Side-chain changes in a minibinder against an RNA-binding protein

The target was an RNA-binding protein, or possibly one domain of it: MDDKIEKVRVDKWLWWTRFYKTRSLSAKMISSGVVRLNSRRVRKPSAEITIDDVLTLRHGKVVRVIKVLSLEEGRKSYDKAKKMYEDIEQIK

The starting design was a 74-residue minibinder: QNLEIVTDEDIRDSATYIIPLLEEILKIMNRIANGEEDEEDEDESLEEILADDIQLFRDGTEEFAYLIYKRLQQ

Structure prediction before any mutation:
């Protein structure tokens, strides 16, 4: 059976969904260890994510826990980006 | 915010968030100083991108300062 699962780089996805303004900042944030993937810190910007993965990241003064809903390529408008994930929790 | 006890990890996590922001701010400022322009994929100018990064940096350092203040009172 074909066991290929669609995956994308986490640094691209965080940029596509507008969590970070630039791909460079996205890579820096991941490398520093501020992003968790399924509760574990991820440090490689090239690490891959898939549908239903859970990301935890700090954005401004809050920590957001989000579930990946879409891997659609490309930097999205704000309204479209919001449909690519589900906010599970915000921790102030 | 309103932590009862500020741990070493709280301080390190806050610093870890601030450092990459500062590095990116420096990178964007250098691009502006060198007269570089965006090419294909940015809907916003370098100045607009920088302004957002600066605001995130201000928010982060305000929280860092608060954590230090709370730690010193423990």
């Amino acid at each position: 059976m074909d066991d290929k699962i669609e995956k994308v780089r986490v640094d691209k996805w965080l940029w596509w969904t507008r969590f970070y303004k630039t791909r460079s900042l996205s890579a820096k944030m991941i490398s520093s260890g501020v992003v968790r993937l399924n509760s574990r810190r991820v440090r490689k910007p090239s690490a891959e994510i898939t549908i239903d993965d859970v990301l935890t990241l700090r954005h401004g003064k809050v920590v957001r826990v989000i579930k990946v809903l879409s891997l659609e390529e490309g930097r999205k408008s704000y309204d479209k980006a919001k449909k690519m994930y589900e906010d599970i929790e915000q921790i102030k | 915010q309103n932590l009862e006890i500020v741990t070493d990890e709280d301080i390190r996590d806050s610093a870890t968030y601030i450092i990459p922001l500062l590095e990116e701010i420096l990178k964007i400022m250098n691009r502006i100083a060198n007269g570089e322009e965006d090419e294909e994929d940015e809907d916003e100018s370098l100045e607009e991108i920088l302004a957002d990064d600066i605001q995130l940096f201000r928010d982060g350092t305000e929280e860092f300062a608060y954590l230090i203040y709370k730690r010193l009172q423990q």

All structures and effects on binding described here were a model's predictions, presumably reasonable but not measured.

The binder lay against the target mainly through its first helix. Its Glu9 and Asp13 formed salt bridges with target Arg41, while its Thr16, Tyr17, Pro20 and Leu21 covered a patch that included target Leu25, Met29 and Val34. Further along, binder Glu23 rested against target Lys28, and binder Glu24 and Lys27 hydrogen-bonded to target Ser24.

In the binder's loop, Asp43 and Glu44 paired with target Arg18 and Lys21, respectively. The second helix ran past target Lys21, Thr22 and Lys61, and its Glu63 paired with target Arg58. Each mutant was made from, and compared with, the best design so far, called the parent.

1. Adding Tyr17→Trp to the binder was predicted to make binding weaker. The tyrosine had lain against target Met29 and Arg58 and hydrogen-bonded to the backbone of target Gly60, whereas the mutant could not be placed reliably. Tryptophan is bulkier and lacks the hydroxyl, so it may have suited neither role.

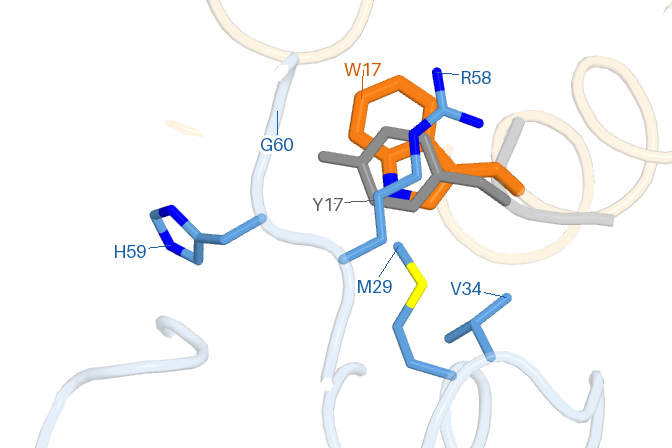
Tyr17→Trp, with the old side chain in gray, the new one in orange, and target Met29, Val34, Arg58, His59 and Gly60 in blue. Each close-up shows one of several predicted models, with close polar atoms joined by dashes; the text counts only contacts that most of the models share.

2. Introducing Glu23→Ser and Asp59→Gln raised the binder's predicted affinity. Ser23, in the first helix, still touched target Lys28, and Gln59, in the second, still touched target Lys61. Nearby, binder Glu24 went from simply resting against Lys28 to forming a salt bridge with it. Removing the neighboring acid may have freed the lysine for that pairing, but neither change was tested alone. This mutant became the parent.

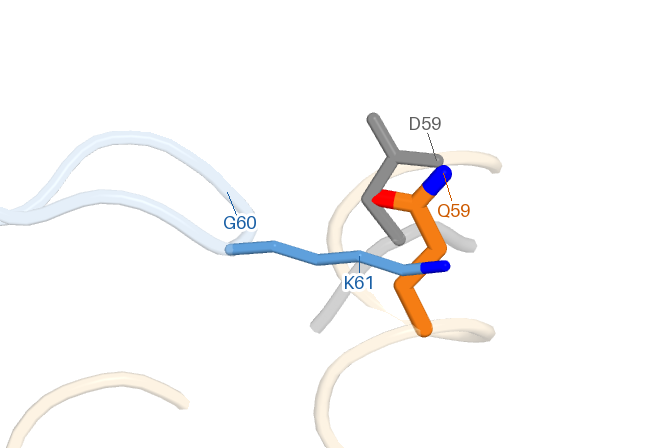
Asp59→Gln beside target Gly60 and Lys61.

3. Per the model, Glu63→Asp probably lowered affinity sharply. Glu63 had reached from the second helix to form a salt bridge with target Arg58, and the mutant had no dependable bound arrangement. Aspartate keeps the charge but is one methylene shorter, which suggested that reach mattered here.

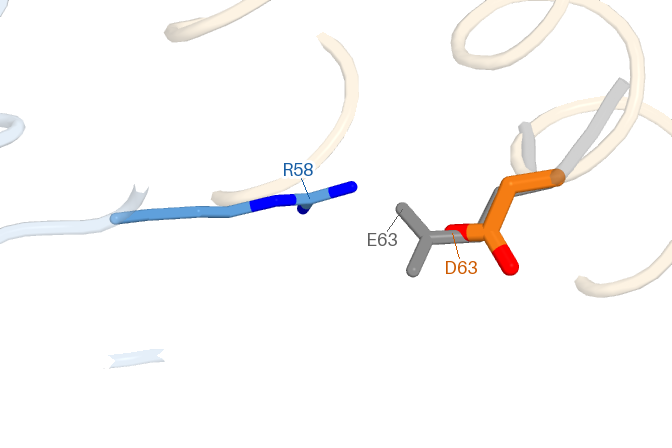
Glu63→Asp, overlaid on the parent's pose, with target Arg58.

4. Modeling suggested that Tyr17→Asp with Ile49→His greatly loosened binding relative to the parent. Tyr17 had fitted against target Met29, Arg58 and Gly60, and Ile49, in the second helix, against target Thr22. No convincing complex emerged. A short, charged side chain seemed a poor substitute for an aromatic ring, although the histidine may also have contributed.

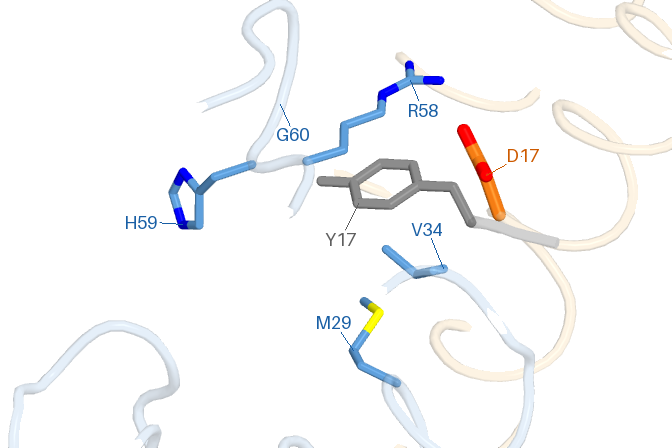
Tyr17→Asp, overlaid on the parent's pose, near target Met29, Arg58 and Gly60.

5. Adding Leu21→Lys and Asp41→Thr was expected to make binding much weaker. In the parent, Leu21 sat against target Leu25 and Met29, while Asp41 in the loop touched target Trp15 and paired with target Arg23. The mutant's position was uncertain. Either a new charge on the hydrophobic patch or the loss of a loop acid could have been responsible.

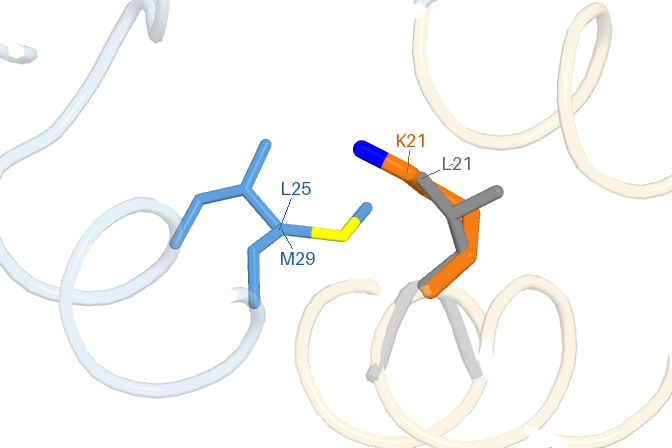
Leu21→Lys, overlaid on the parent's pose, with target Leu25 and Met29.

6. Introducing Asp41→Asn and Leu56→Gly lowered predicted affinity steeply and left no trustworthy pose. Asparagine lacked the charge that Asp41 had offered target Arg23. Leu56 had only grazed target His59 and Gly60, but a flexible glycine there may have destabilized the binder's second helix. The two effects could not be separated.

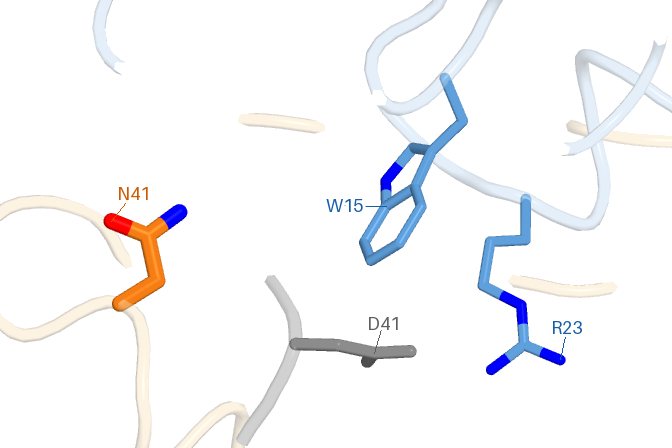
Asp41→Asn, overlaid on the parent's pose, with target Trp15 and Arg23.

7. According to the model, Ser14→Ala probably reduced affinity by a large margin. This first-helix serine had made only glancing contact with target Arg58, yet the mutant could not be positioned with confidence. The contacts did not explain so large a loss.

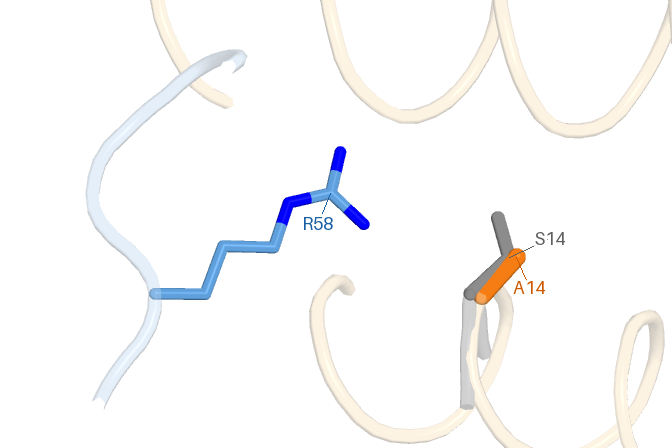
Ser14→Ala, overlaid on the parent's pose, with target Arg58.

8. The modeled complex suggested that Asp43→Glu left binding about the same as the parent's. In the loop, Asp43 had formed salt bridges with target Arg18 and Arg75, and glutamate kept the link to Arg18. An acid of either length appeared to serve. The change was not carried forward.

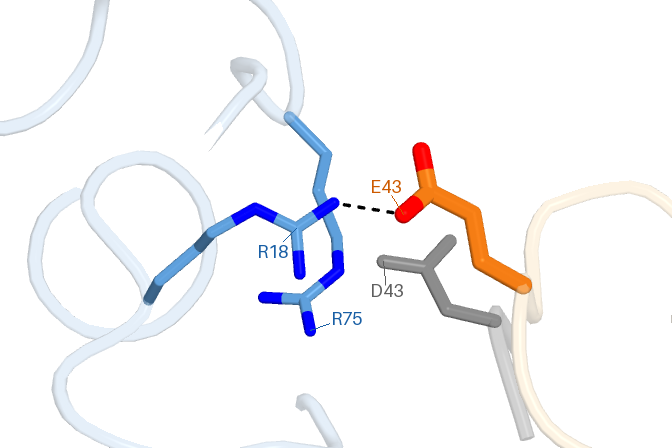
Asp43→Glu beside target Arg18 and Arg75.

9. Adding Ser23→Ala and Leu56→Pro was predicted to weaken binding severely. Ser23 had touched target Lys28, and Leu56 had brushed target His59 and Gly60, but the new contacts could not be established. Proline in the middle of the second helix plausibly distorted it, though the alanine's share remained unknown.

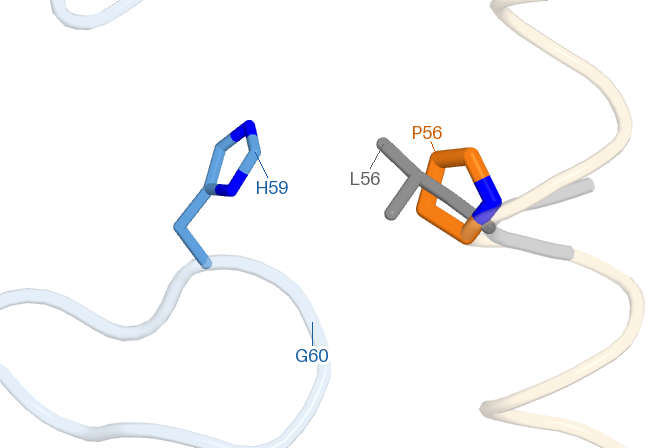
Leu56→Pro, overlaid on the parent's pose, with target His59 and Gly60.

10. Introducing Glu9→Arg and Glu63→Arg cut the computed affinity heavily, with no reliable placement on the target. In the parent, Glu9 lay just within reach of target Arg41, and Glu63 paired with target Arg58. Both reversals would have set arginine near arginine, making repulsion a likely cause.

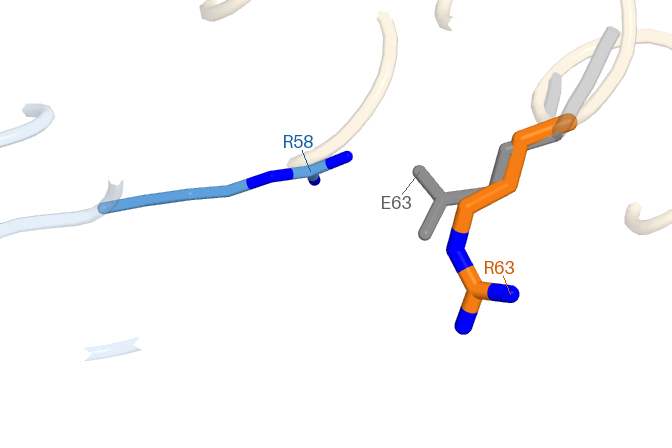
Glu63→Arg, overlaid on the parent's pose, with target Arg58.

11. Per the model, Pro20→Arg with Glu44→Leu probably lowered affinity greatly. Pro20 had nestled among target Lys28, Met29 and Ser32, and Glu44 had formed a salt bridge with target Lys21. The mutant's binding mode was unresolved. A long, positive side chain may have fitted badly beside Lys28, and leucine could not have kept the salt bridge.

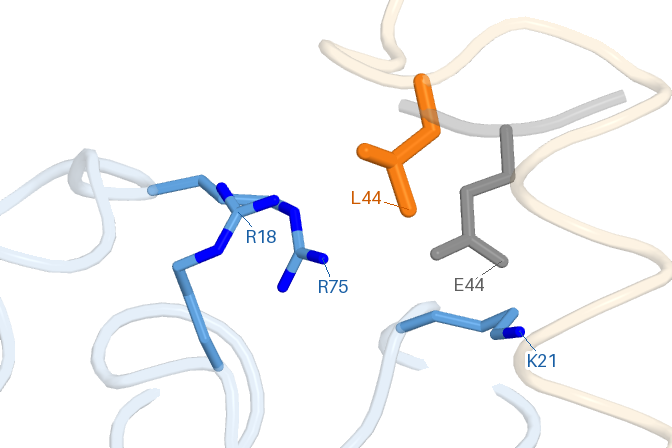
Glu44→Leu near target Arg18, Lys21 and Arg75.

12. Modeling suggested that Tyr17→Gln loosened binding compared with the parent, and it gave no firm pose. Glutamine can form hydrogen bonds, but it has no ring to lay against target Met29 and Arg58. Together with the tryptophan and aspartate mutants, this pointed to a need for tyrosine's particular shape and its reach to the backbone of target Gly60.

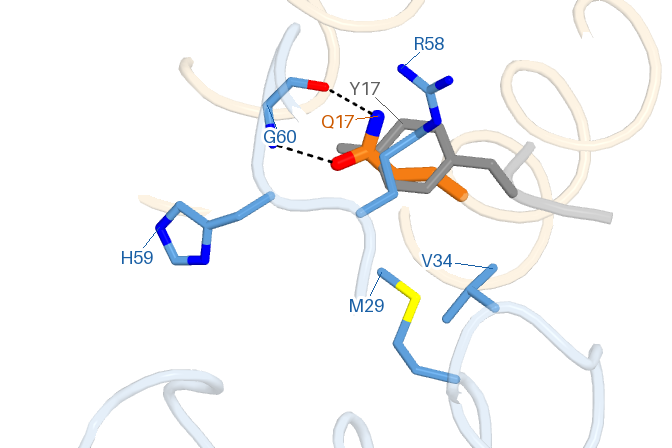
Tyr17→Gln among target Met29, Val34, Arg58, His59 and Gly60.

13. Adding Leu56→Thr alone was expected to make binding far weaker. The mutant could not be placed securely, and leucine's marginal contact with target His59 and Gly60 did little to explain why. A large hydrophobic side chain here may have supported the binder's own fold, which would also fit the glycine and proline mutants.

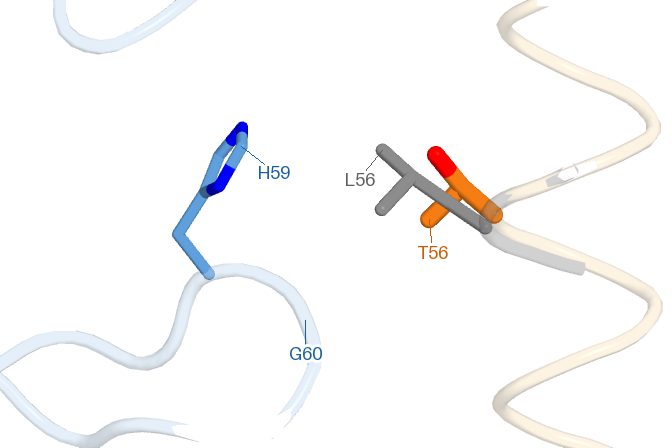
Leu56→Thr, overlaid on the parent's pose, with target His59 and Gly60.

14. Introducing Lys27→Asn raised predicted affinity greatly. Lys27, in the first helix, had hydrogen-bonded to target Ser24 but held its positive charge close to target Lys28. Asparagine kept the hydrogen bond and presumably relieved the repulsion. In the loop, binder Asp41 also gained salt bridges with target Arg18 and Arg75. This mutant became the parent.

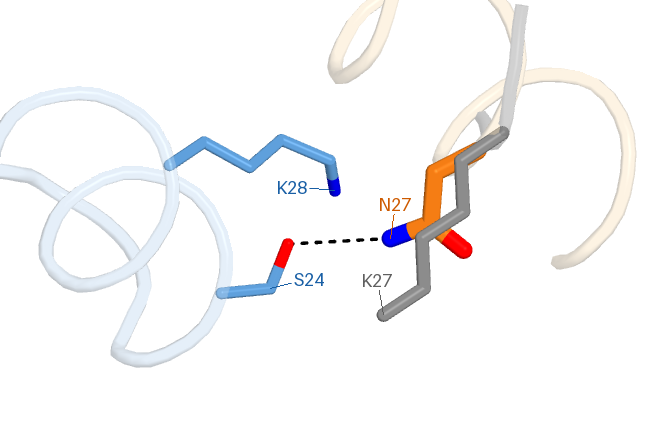
Lys27→Asn beside target Ser24 and Lys28.

15. The modeled complex suggested that Pro20→Val with Asp41→Glu made little difference to binding. Valine kept proline's contacts with target Lys28 and Met29 but not Ser32, and Glu41 leaned on target Trp15 instead of pairing with Arg18 and Arg75. Among other shifts, binder Thr16 lost a backbone hydrogen bond to target Ser32, binder Glu9 gained a salt bridge with target Arg36, and binder Tyr17 settled against target His59 and Gly60. Gains and losses may have canceled, and the parent was retained.

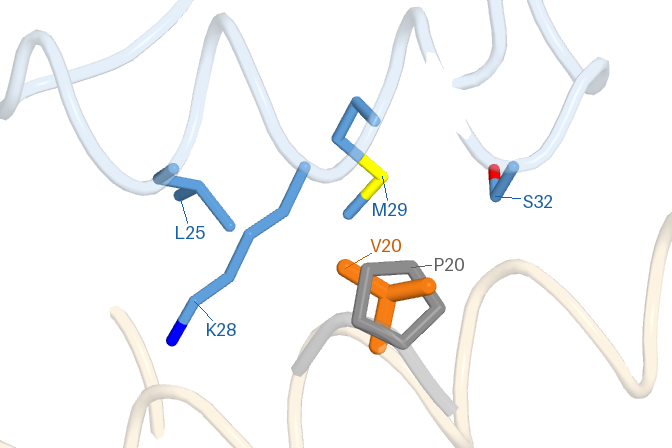
Pro20→Val among target Leu25, Lys28, Met29 and Ser32.

16. Adding Thr16→Gly and Leu56→Ala was predicted to make binding much weaker, and no credible complex was found. Thr16 had rested on target Ser32 and Val34, with a backbone hydrogen bond to Ser32. Glycine would have removed that packing and perhaps loosened the first helix, while alanine took away most of Leu56's bulk. Either could have accounted for the loss.

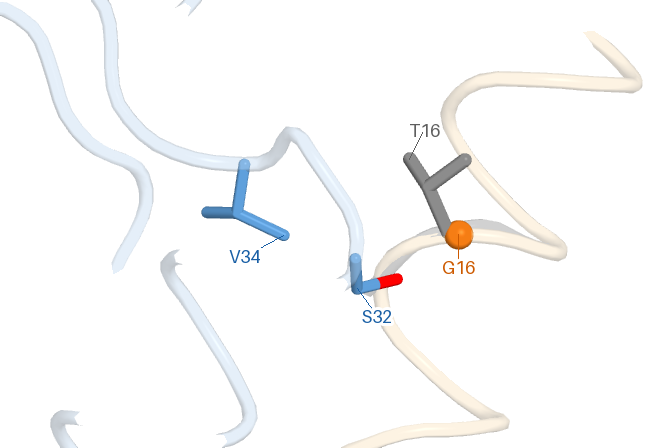
Thr16→Gly, overlaid on the parent's pose, with target Ser32 and Val34.

17. Introducing Asp43→Ile sharply lowered the modeled affinity. Asp43 had paired with target Arg18, and without it the binder's placement became doubtful. Since glutamate had been tolerated here, negative charge seemed to matter more than exact length.

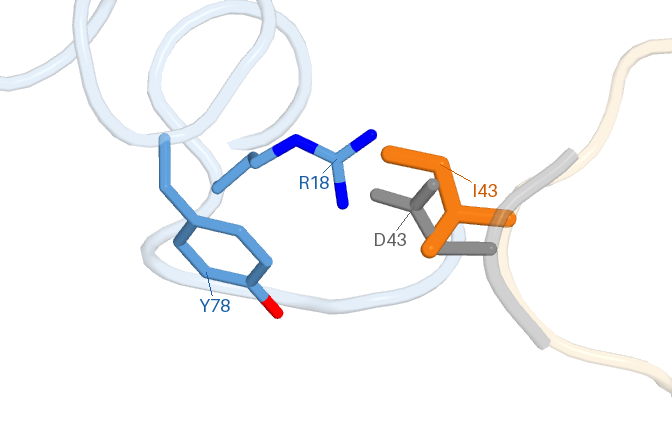
Asp43→Ile, overlaid on the parent's pose, with target Arg18 and Tyr78.

18. Per the model, Ser23→Leu probably lowered affinity. Leucine touched target Lys28 as serine had, so the contacts offered no clear reason. A small side chain may have left more room for Lys28 to pair with binder Glu24, consistent with the earlier replacement of Glu23.

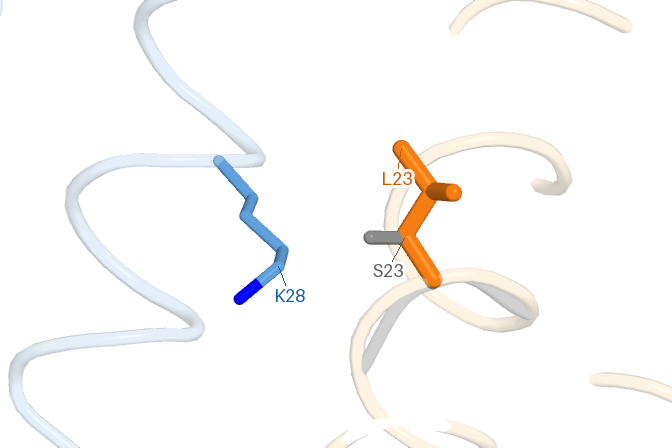
Ser23→Leu beside target Lys28.

19. Modeling suggested that Pro20→Glu left binding far looser than the parent's. Proline had fitted against target Lys28, Met29 and Ser32, while the mutant had no well-defined position. With valine tolerated and arginine disfavored, each alongside another change, the site appeared to prefer a compact, nonpolar residue.

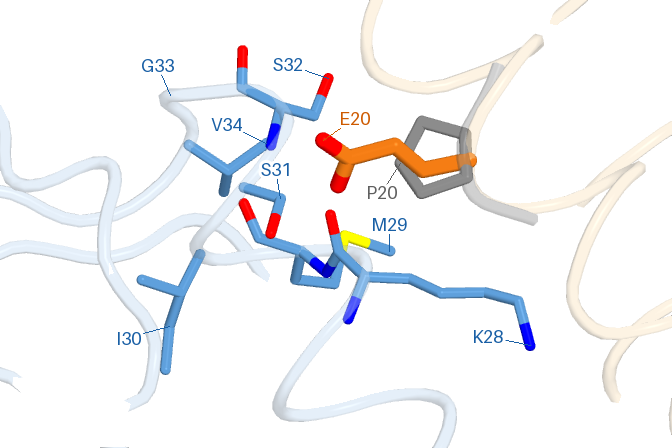
Pro20→Glu, overlaid on the parent's pose, with target residues Lys28 through Val34.

The best design overall was mutant 14, which carried Glu23→Ser, Lys27→Asn and Asp59→Gln. Its interface was modeled with confidence, and it was predicted to bind far better than the start.

Its sequence was: QNLEIVTDEDIRDSATYIIPLLSEILNIMNRIANGEEDEEDEDESLEEILADDIQLFRQGTEEFAYLIYKRLQQ

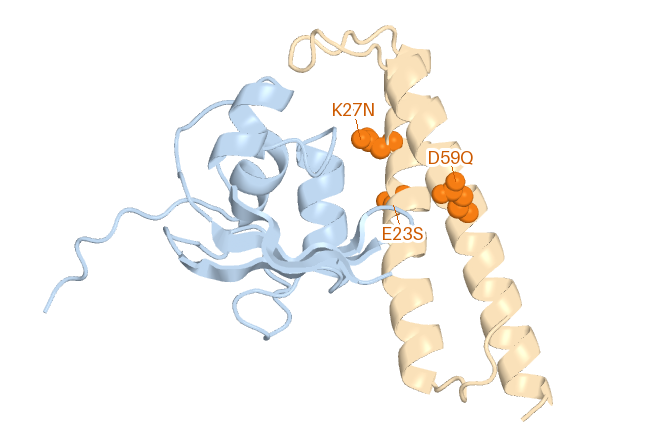
The final complex, with the target in pale blue, the binder in pale orange, and side chains that differ from the start as orange spheres.

Against this target, the predictions favored an uncharged center on the binder's first helix, covering target Met29, Ser32 and Val34. Tyrosine was preferred at binder position 17, where it combined packing with a hydrogen bond to the target's backbone, and a compact, nonpolar residue suited position 20. Binder Thr16 and Leu21 completed the patch, although neither was changed alone.

Around that center, the predictions favored acids facing the target's basic residues. Binder position 63 seemed to need glutamate's reach to target Arg58, whereas position 43 accepted either acid opposite target Arg18. Binder Glu9, Asp13, Glu24, Asp41, Glu44 and Asp52 supplied further salt bridges. Near target Ser24 and Lys28, a neutral hydrogen-bonding residue at binder position 27 gave the clearest predicted gain, and the small serine fared best at position 23.

The predictions disfavored positive charge near the target's lysines and arginines, charged residues on the central patch, and a hydrophobic replacement for binder Asp43. They also favored keeping binder Ser14 and Leu56, which hardly met the target yet were costly to change.